Mutating a nanobody against a Bacillales transcriptional regulator

The starting design is a nanobody that sits with all three CDR loops against a mostly helical patch of a Bacillales transcriptional regulator. Structures and binding outcomes here are all predicted, not measured.

Target: MTRQELQKLLTKKRTNLGYTHQEIADLLGTGITRQYYGMIEKGERRPSVNIAKKLGELLGINWTVFFE

Starting nanobody: QVQLQESGGGLVQAGGSLRLSCAASGSTDPIVNMGWYRQAPGKEREFVAGITILGDTKYADSVKGRFTISRDNAKNTVYLQMNSLKPEDTAVYYCAVGLKPRAAGRAFAQENMDYWGQGTQVTVSS

Modelled complex:
């Protein structure tokens, strides 16, 4: 999956659920900023396995997409 | 269109235990926040315990150490294990769910819960 394909998938899943970057960051917890999530969504930063699994649960995607 | 079904309430002696369950149905979106609230006769409904889809928990001070909240995301079901029950725990217990992520201090505020169950009675006798 290309970075552009990943960004499109993540953006679509988030916007269909009606979440903002800030709302996702708030749920992910202390020390996670909306800018950090934004970089993950753009494919500019690869999340840790723990963050990837949390995003997979929240967005309804297979967390391994971040590592393919 | 989300429907909530509580179960597990009843009559129990002080010092005893009960396990409440609440199954959510009818949602195509993830249920982000799940919580338990209670209302004793003549009192306002109060927060008891909450859990996010990611497993983060919050408890009212009055139940810390005695109650444990958990959830099964695959079944959209939330549980409340209530140990060391006291007569003061006597109330109608409601489950409620919120569909949106929220900051930790607001995740379980009653105004942010989108759907409410009909409640299950818990009565703790001395």
């Amino acid at each position: 999956m290309t970075r552009q394909e990943l960004q499109k998938l993540l953006t679509k899943k988030r916007t269909n659920l009606g979440y903002t970057h800030q709302e996702i960051a708030d749920l992910l917890g202390t020390g996670i900023t909306r800018q950090y999530y934004g970089m993950i969504e753009k494919g500019e930063r690869r999340p840790s396995v723990n963050i990837a699994k949390k995003l997979g649960e929240l967005l309804g995607i297979n967390w391994t997409v971040f590592f393919e | 269109q989300v429907q909530l079904q509580e179960s597990g309430g009843g009559l129990v002696q002080a010092g005893g235990s009960l396990r409440l369950s609440c199954a959510a149905s009818g949602s195509t979106d993830p249920i982000v926040n799940m919580g338990w609230y209670r209302q004793a006769p003549g009192k306002e409904r109060e927060f008891v315990a909450g859990i996010t889809i990611l497993g983060d928990t919050k408890y009212a001070d009055s139940v810390k150490g005695r109650f444990t909240i958990s959830r099964d995301n695959a079944k959209n079901t939330v549980y409340l294990q209530m140990n060391s029950l006291k007569p003061e725990d006597t109330a109608v217990y409601y489950c409620a769910v919120g569909l949106k992520p929220r900051a930790a201090g607001r995740a379980f505020a009653q105004e942010n819960m989108d759907y409410w169950g009909q409640g299950t009675q818990v009565t703790v006798s001395s």

Numbering is sequential along each chain, not by an antibody scheme. In CDR1, Asp29 and Pro30 rest against target Leu17. Binder Val32, Thr52, Leu54 and Pro101 surround target Leu27, with Leu54 also reaching target Lys54 and Glu57. Framework Asn73 hydrogen-bonds to that glutamate. In CDR3, Lys100 forms a salt bridge with target Glu23 and a hydrogen bond to the target's Gly18 backbone, while Ala103 lies against target Asp26. Each step mutates the parent sequence, meaning the best nanobody so far.

The first step is P101L, and what follows for predicted binding is a large impairment. The CDR3 proline nestles against target Tyr19, Glu23 and Leu27, whereas the leucine variant has no reliable pose. Leucine is hydrophobic too, so the ring's shape or backbone restraint probably matters.

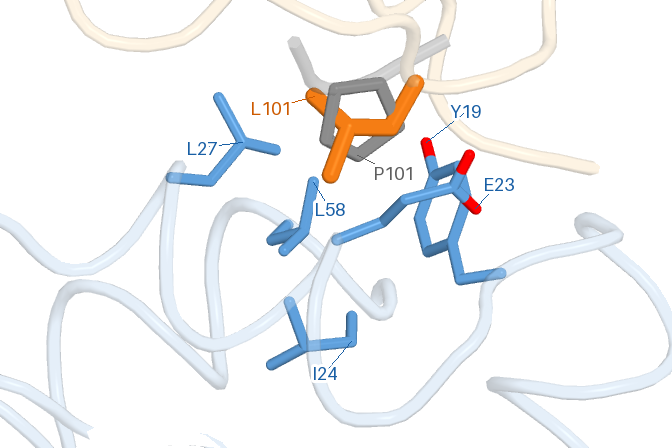
P101L near target Tyr19, Glu23 and Leu27, with the old side chain gray, the new one orange and target residues blue. Dashes in these pictures mark polar contacts in a single prediction; the text goes by what most predictions agree on, which may be fewer bonds.

Consider D29E. Relative to the parent sequence, predicted affinity is lowered. Aspartate lies against target Leu17, but glutamate finds no lasting contact. The charge is unchanged, which suggests that the extra length fits poorly.

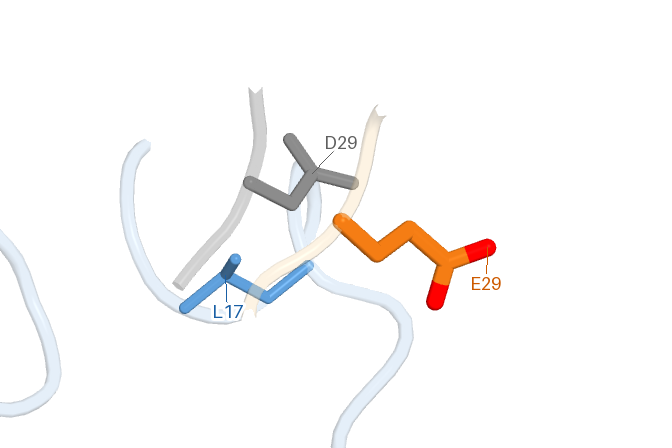
D29E beside target Leu17.

The short version for P101V/R102K: much worse predicted binding. Pro101 is central and Arg102 only grazes target Asp26 and Leu27, and with both replaced the nanobody cannot be placed confidently. Losing the proline is a plausible cause, though the lysine may contribute.

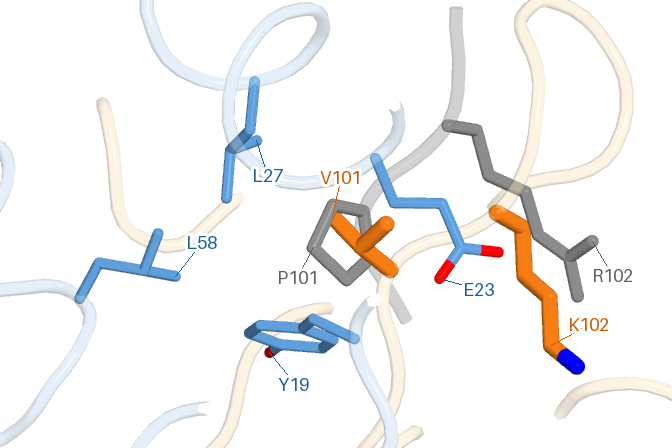
P101V/R102K with target Tyr19, Glu23, Leu27 and Leu58.

The V32A variant is predicted to leave the nanobody far less able to bind. Valine in CDR1 presses on target Leu27, and with alanine no dependable pose emerges. Removing two methyl groups presumably leaves a gap in the hydrophobic contact.

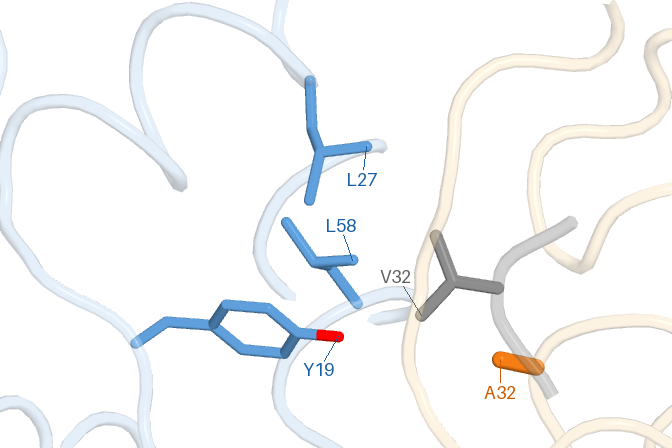
V32A near target Tyr19, Leu27 and Leu58.

Next comes T28D/G55Y, and the predicted result is enhanced binding. Position 28 in CDR1 makes no steady contact before or after. In CDR2, Tyr55 brushes target Glu57, which glycine did not. That hardly explains the gain, and neither mutation can be credited alone. Both join the parent sequence.

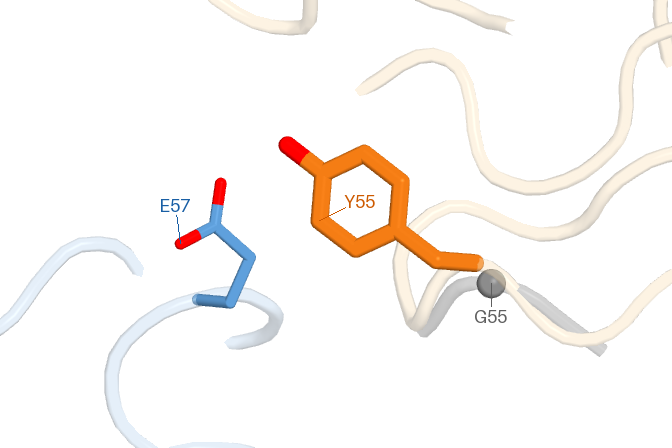
G55Y beside target Glu57.

With P30I, computed affinity drops sharply. Proline sits against target Leu17, while isoleucine only skims Leu17 and Tyr19. Binder Asp29 and Val32 also lose their hold on target Leu17 and Leu27, so the proline may shape CDR1 for its neighbors.

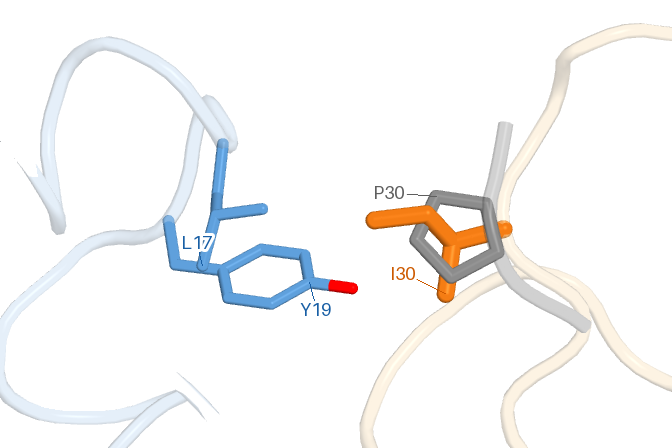
P30I near target Leu17 and Tyr19, with the old binder laid onto the new pose.

For I53L/A109R, the short version is that binding is predicted to be much weaker. In the parent sequence, Ile53 of CDR2 leans on target Leu58, but leucine merely grazes target Tyr19, Leu27 and Leu58. Position 109 in CDR3 has no steady contact either way. Binder Tyr55 gains a hydrogen bond to target Glu57, and Asp56 a salt bridge to target Lys54, but binder Asp29, Pro30 and Val32 all lose their packing.

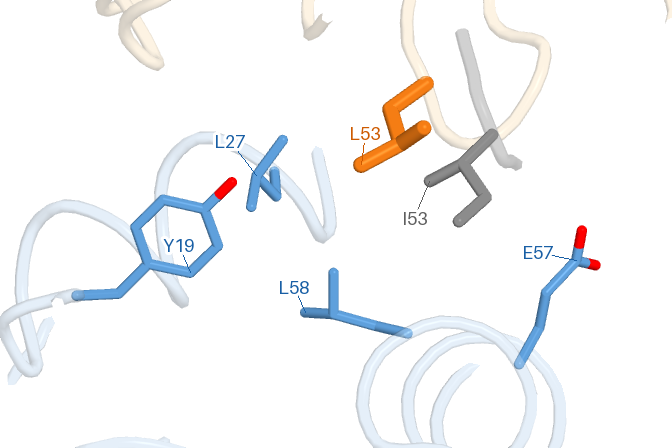
I53L with target Tyr19, Leu27, Glu57 and Leu58.

I53L alone is expected to leave the nanobody far less able to bind. The same CDR1 contacts disappear, even though binder Leu54 picks up target Leu58 and the Asp56 salt bridge forms again. This mutation is therefore enough to cause a large loss. Moving the side chain's branch point may shift how the nanobody sits, at CDR1's expense.

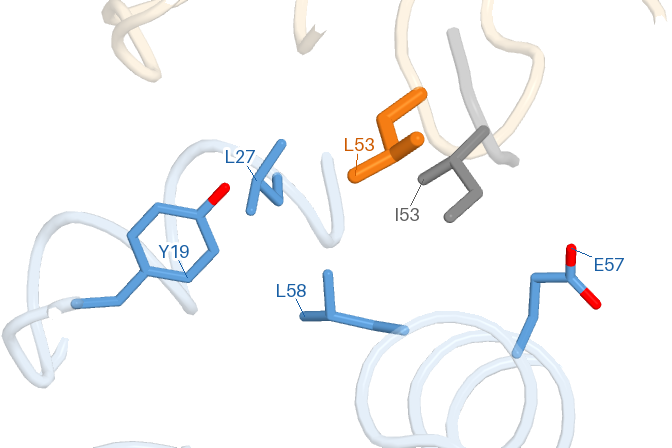
I53L on its own, near target Tyr19, Leu27, Glu57 and Leu58.

The binder is now changed by D29R/P30I, and modelled binding is impaired. Both original residues contact target Leu17, whereas arginine has no steady partner and isoleucine only skims Leu17 and Tyr19. Binder Val32 and Thr52 come off target Leu27, and Asn73 loses its hydrogen bond, although Asp56 pairs with target Lys54. The drop is milder than with P30I alone, for reasons the contacts leave unclear.

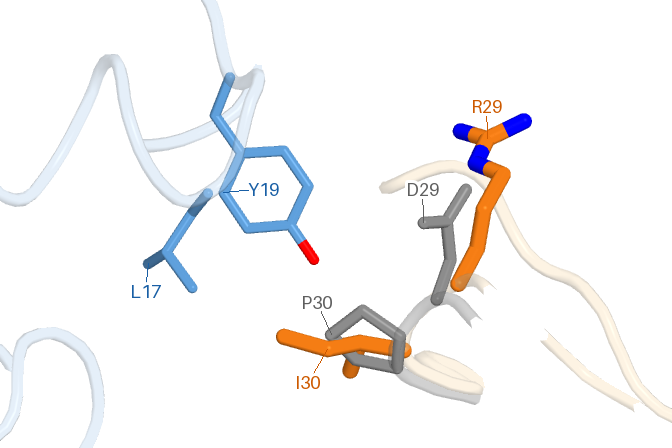
D29R/P30I near target Leu17 and Tyr19, with the old binder laid onto the new pose.

Take I53L/A104N. Predicted affinity is greatly lowered. Ile53 normally meets target Leu58, Ala104 in CDR3 has no steady contact, and the variant lacks a trustworthy pose. I53L could account for the drop, so this says little about asparagine.

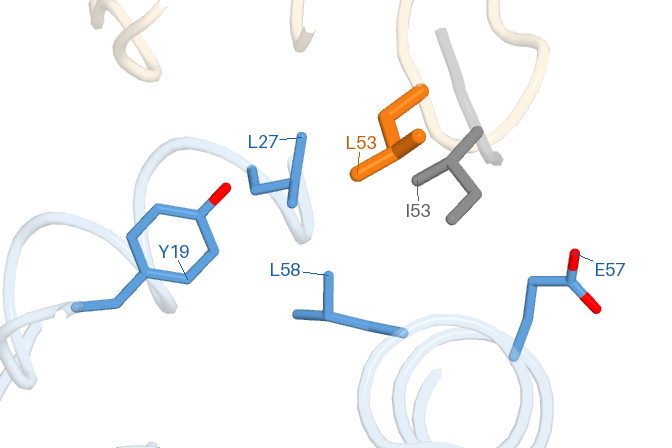
I53L from the I53L/A104N variant, with target Tyr19, Leu27, Glu57 and Leu58.

The short version for A109R alone: better predicted binding. Neither alanine nor arginine holds a contact with the target, but binder Arg106 gains a salt bridge to target Asp26. The effect looks indirect, perhaps a change in how CDR3 lies. A109R joins the parent sequence, and its earlier pairing with I53L evidently masked a useful mutation.

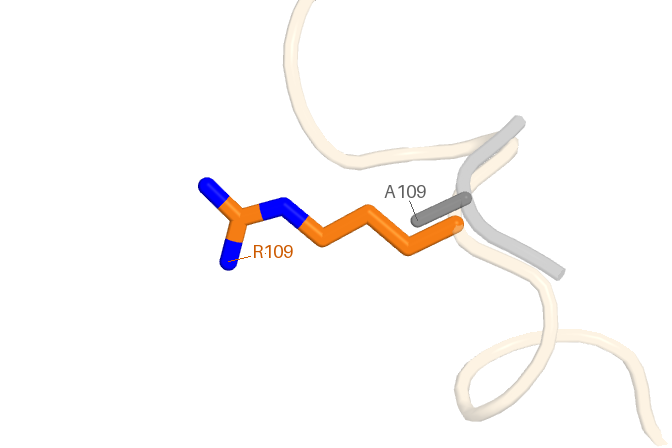
A109R, with no target residue close enough to draw.

R102Y is expected to leave the nanobody much less able to bind. Arginine lightly touches target Glu23, Asp26 and Leu27, and the tyrosine variant has no credible pose. A positive charge may suit this acidic stretch even without a steady salt bridge, or the ring may disturb the loop.

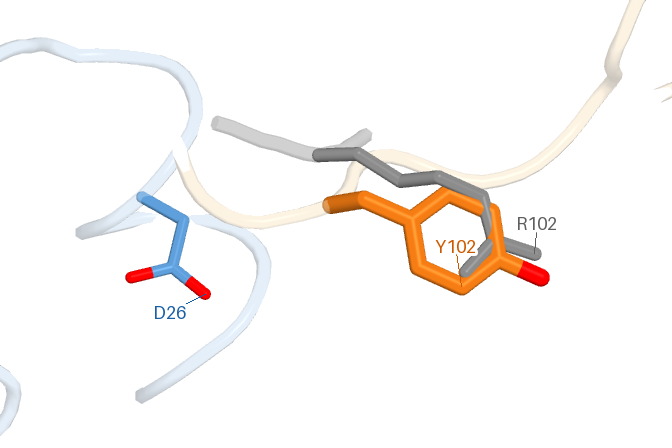
R102Y beside target Asp26.

The next step is D56K/A103L, and what follows is a large predicted impairment. In the parent sequence, both residues just brush target Leu27, and Ala103 also skims target Asp26. The variant cannot be positioned reliably. Charge reversal near target Lys54 or added bulk in CDR3 could be responsible.

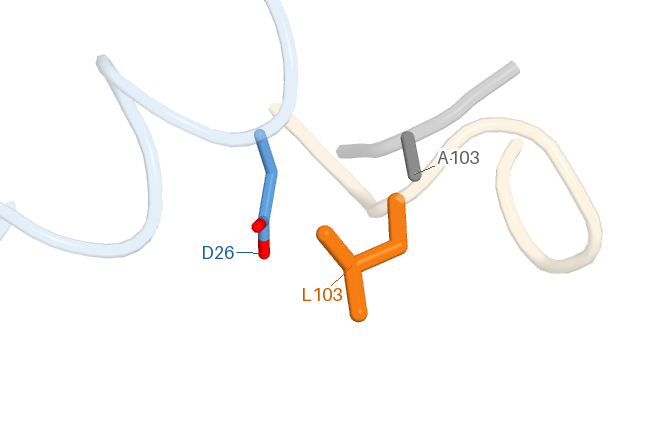
A103L near target Asp26, with the variant laid onto the earlier design's pose.

Consider D56T/P101E. Expected affinity falls steeply. Asp56 is marginal at the interface, but Pro101 is now enclosed by target Tyr19, Glu23, Leu27 and Leu58. No dependable pose remains. Glutamate would remove the ring and bring negative charge beside target Glu23, though threonine's share is unknown.

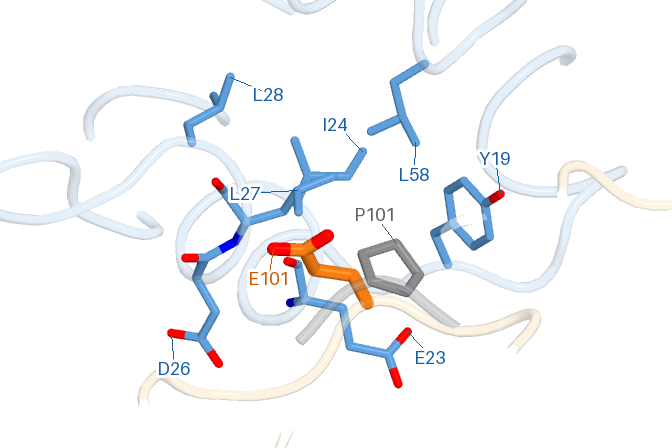
P101E among target Tyr19, Glu23, Leu27 and Leu58, with the variant laid onto the earlier design's pose.

In short, L99W/R102H is predicted to bind much worse. Tryptophan in CDR3 only grazes target Tyr19, as leucine did, and histidine keeps just a faint touch on target Asp26. Binder Asp29, Thr52 and Leu54 lose contact with target Leu17, Leu27 and Leu28, respectively. Either mutation might be unsettling the fit.

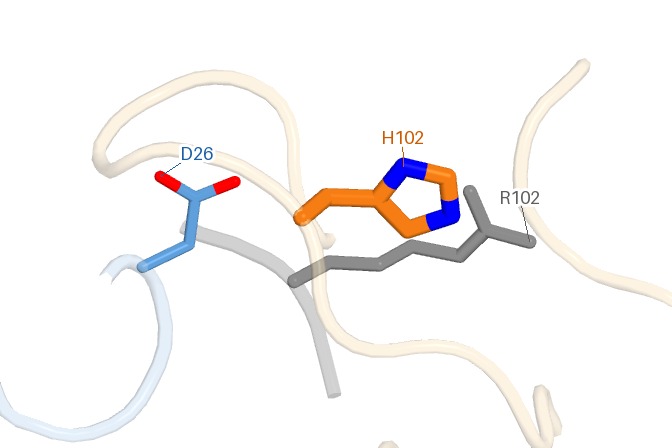
R102H beside target Asp26.

The K100H variant is predicted to be far less able to bind. Lysine's salt bridge to target Glu23 disappears, histidine finds no stable partner, and binder Leu54 slips off target Leu28. Shorter and mostly neutral, histidine is probably a poor match for that glutamate.

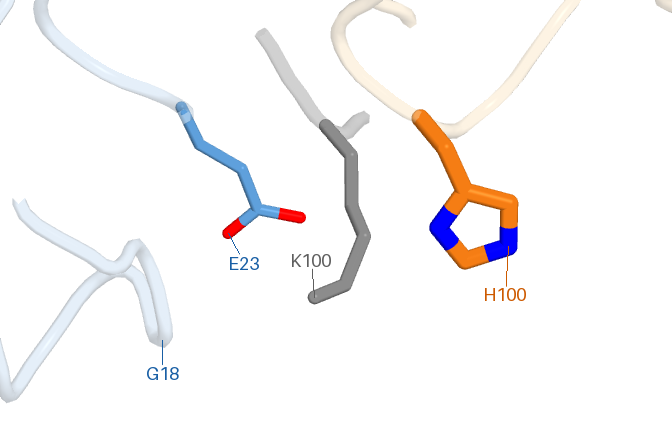
K100H near target Gly18 and Glu23.

The best design overall is T28D/G55Y/A109R, with a confidently modelled interface and far better predicted binding than the start.

Final nanobody: QVQLQESGGGLVQAGGSLRLSCAASGSDDPIVNMGWYRQAPGKEREFVAGITILYDTKYADSVKGRFTISRDNAKNTVYLQMNSLKPEDTAVYYCAVGLKPRAAGRAFRQENMDYWGQGTQVTVSS

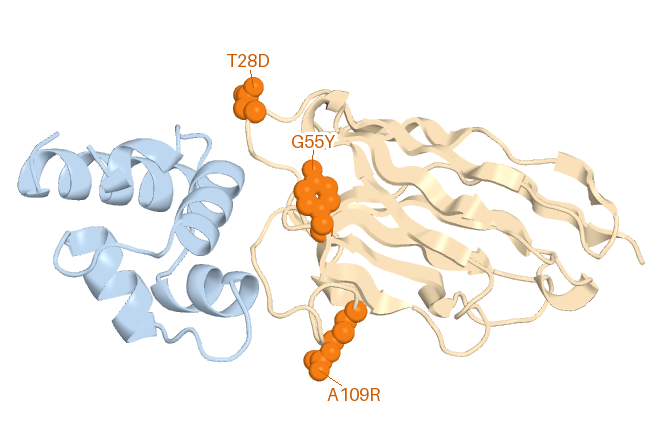
The final complex, with the target pale blue, the binder pale orange and side chains that differ from the start as orange spheres.

The predictions favor closely fitted, mostly nonpolar side chains around target Leu27 and Leu58: binder Val32, Thr52, Ile53, Leu54 and Pro101. They favor short Asp29 and rigid Pro30 against target Leu17. At the polar edge, the preferred design pairs binder Lys100 with target Glu23, Arg106 with target Asp26 and Asn73 with target Glu57. Arg102 also seems worth keeping, since every variant replacing it fares poorly, lysine included, though only tyrosine is tested alone.

The models argue against replacing either proline, shrinking Val32, removing the charge at 100, or assuming that isoleucine to leucine is harmless. New polar contacts do not appear to repay lost CDR1 packing. The predicted gains come from positions at or beyond the rim, with the central side chains left intact.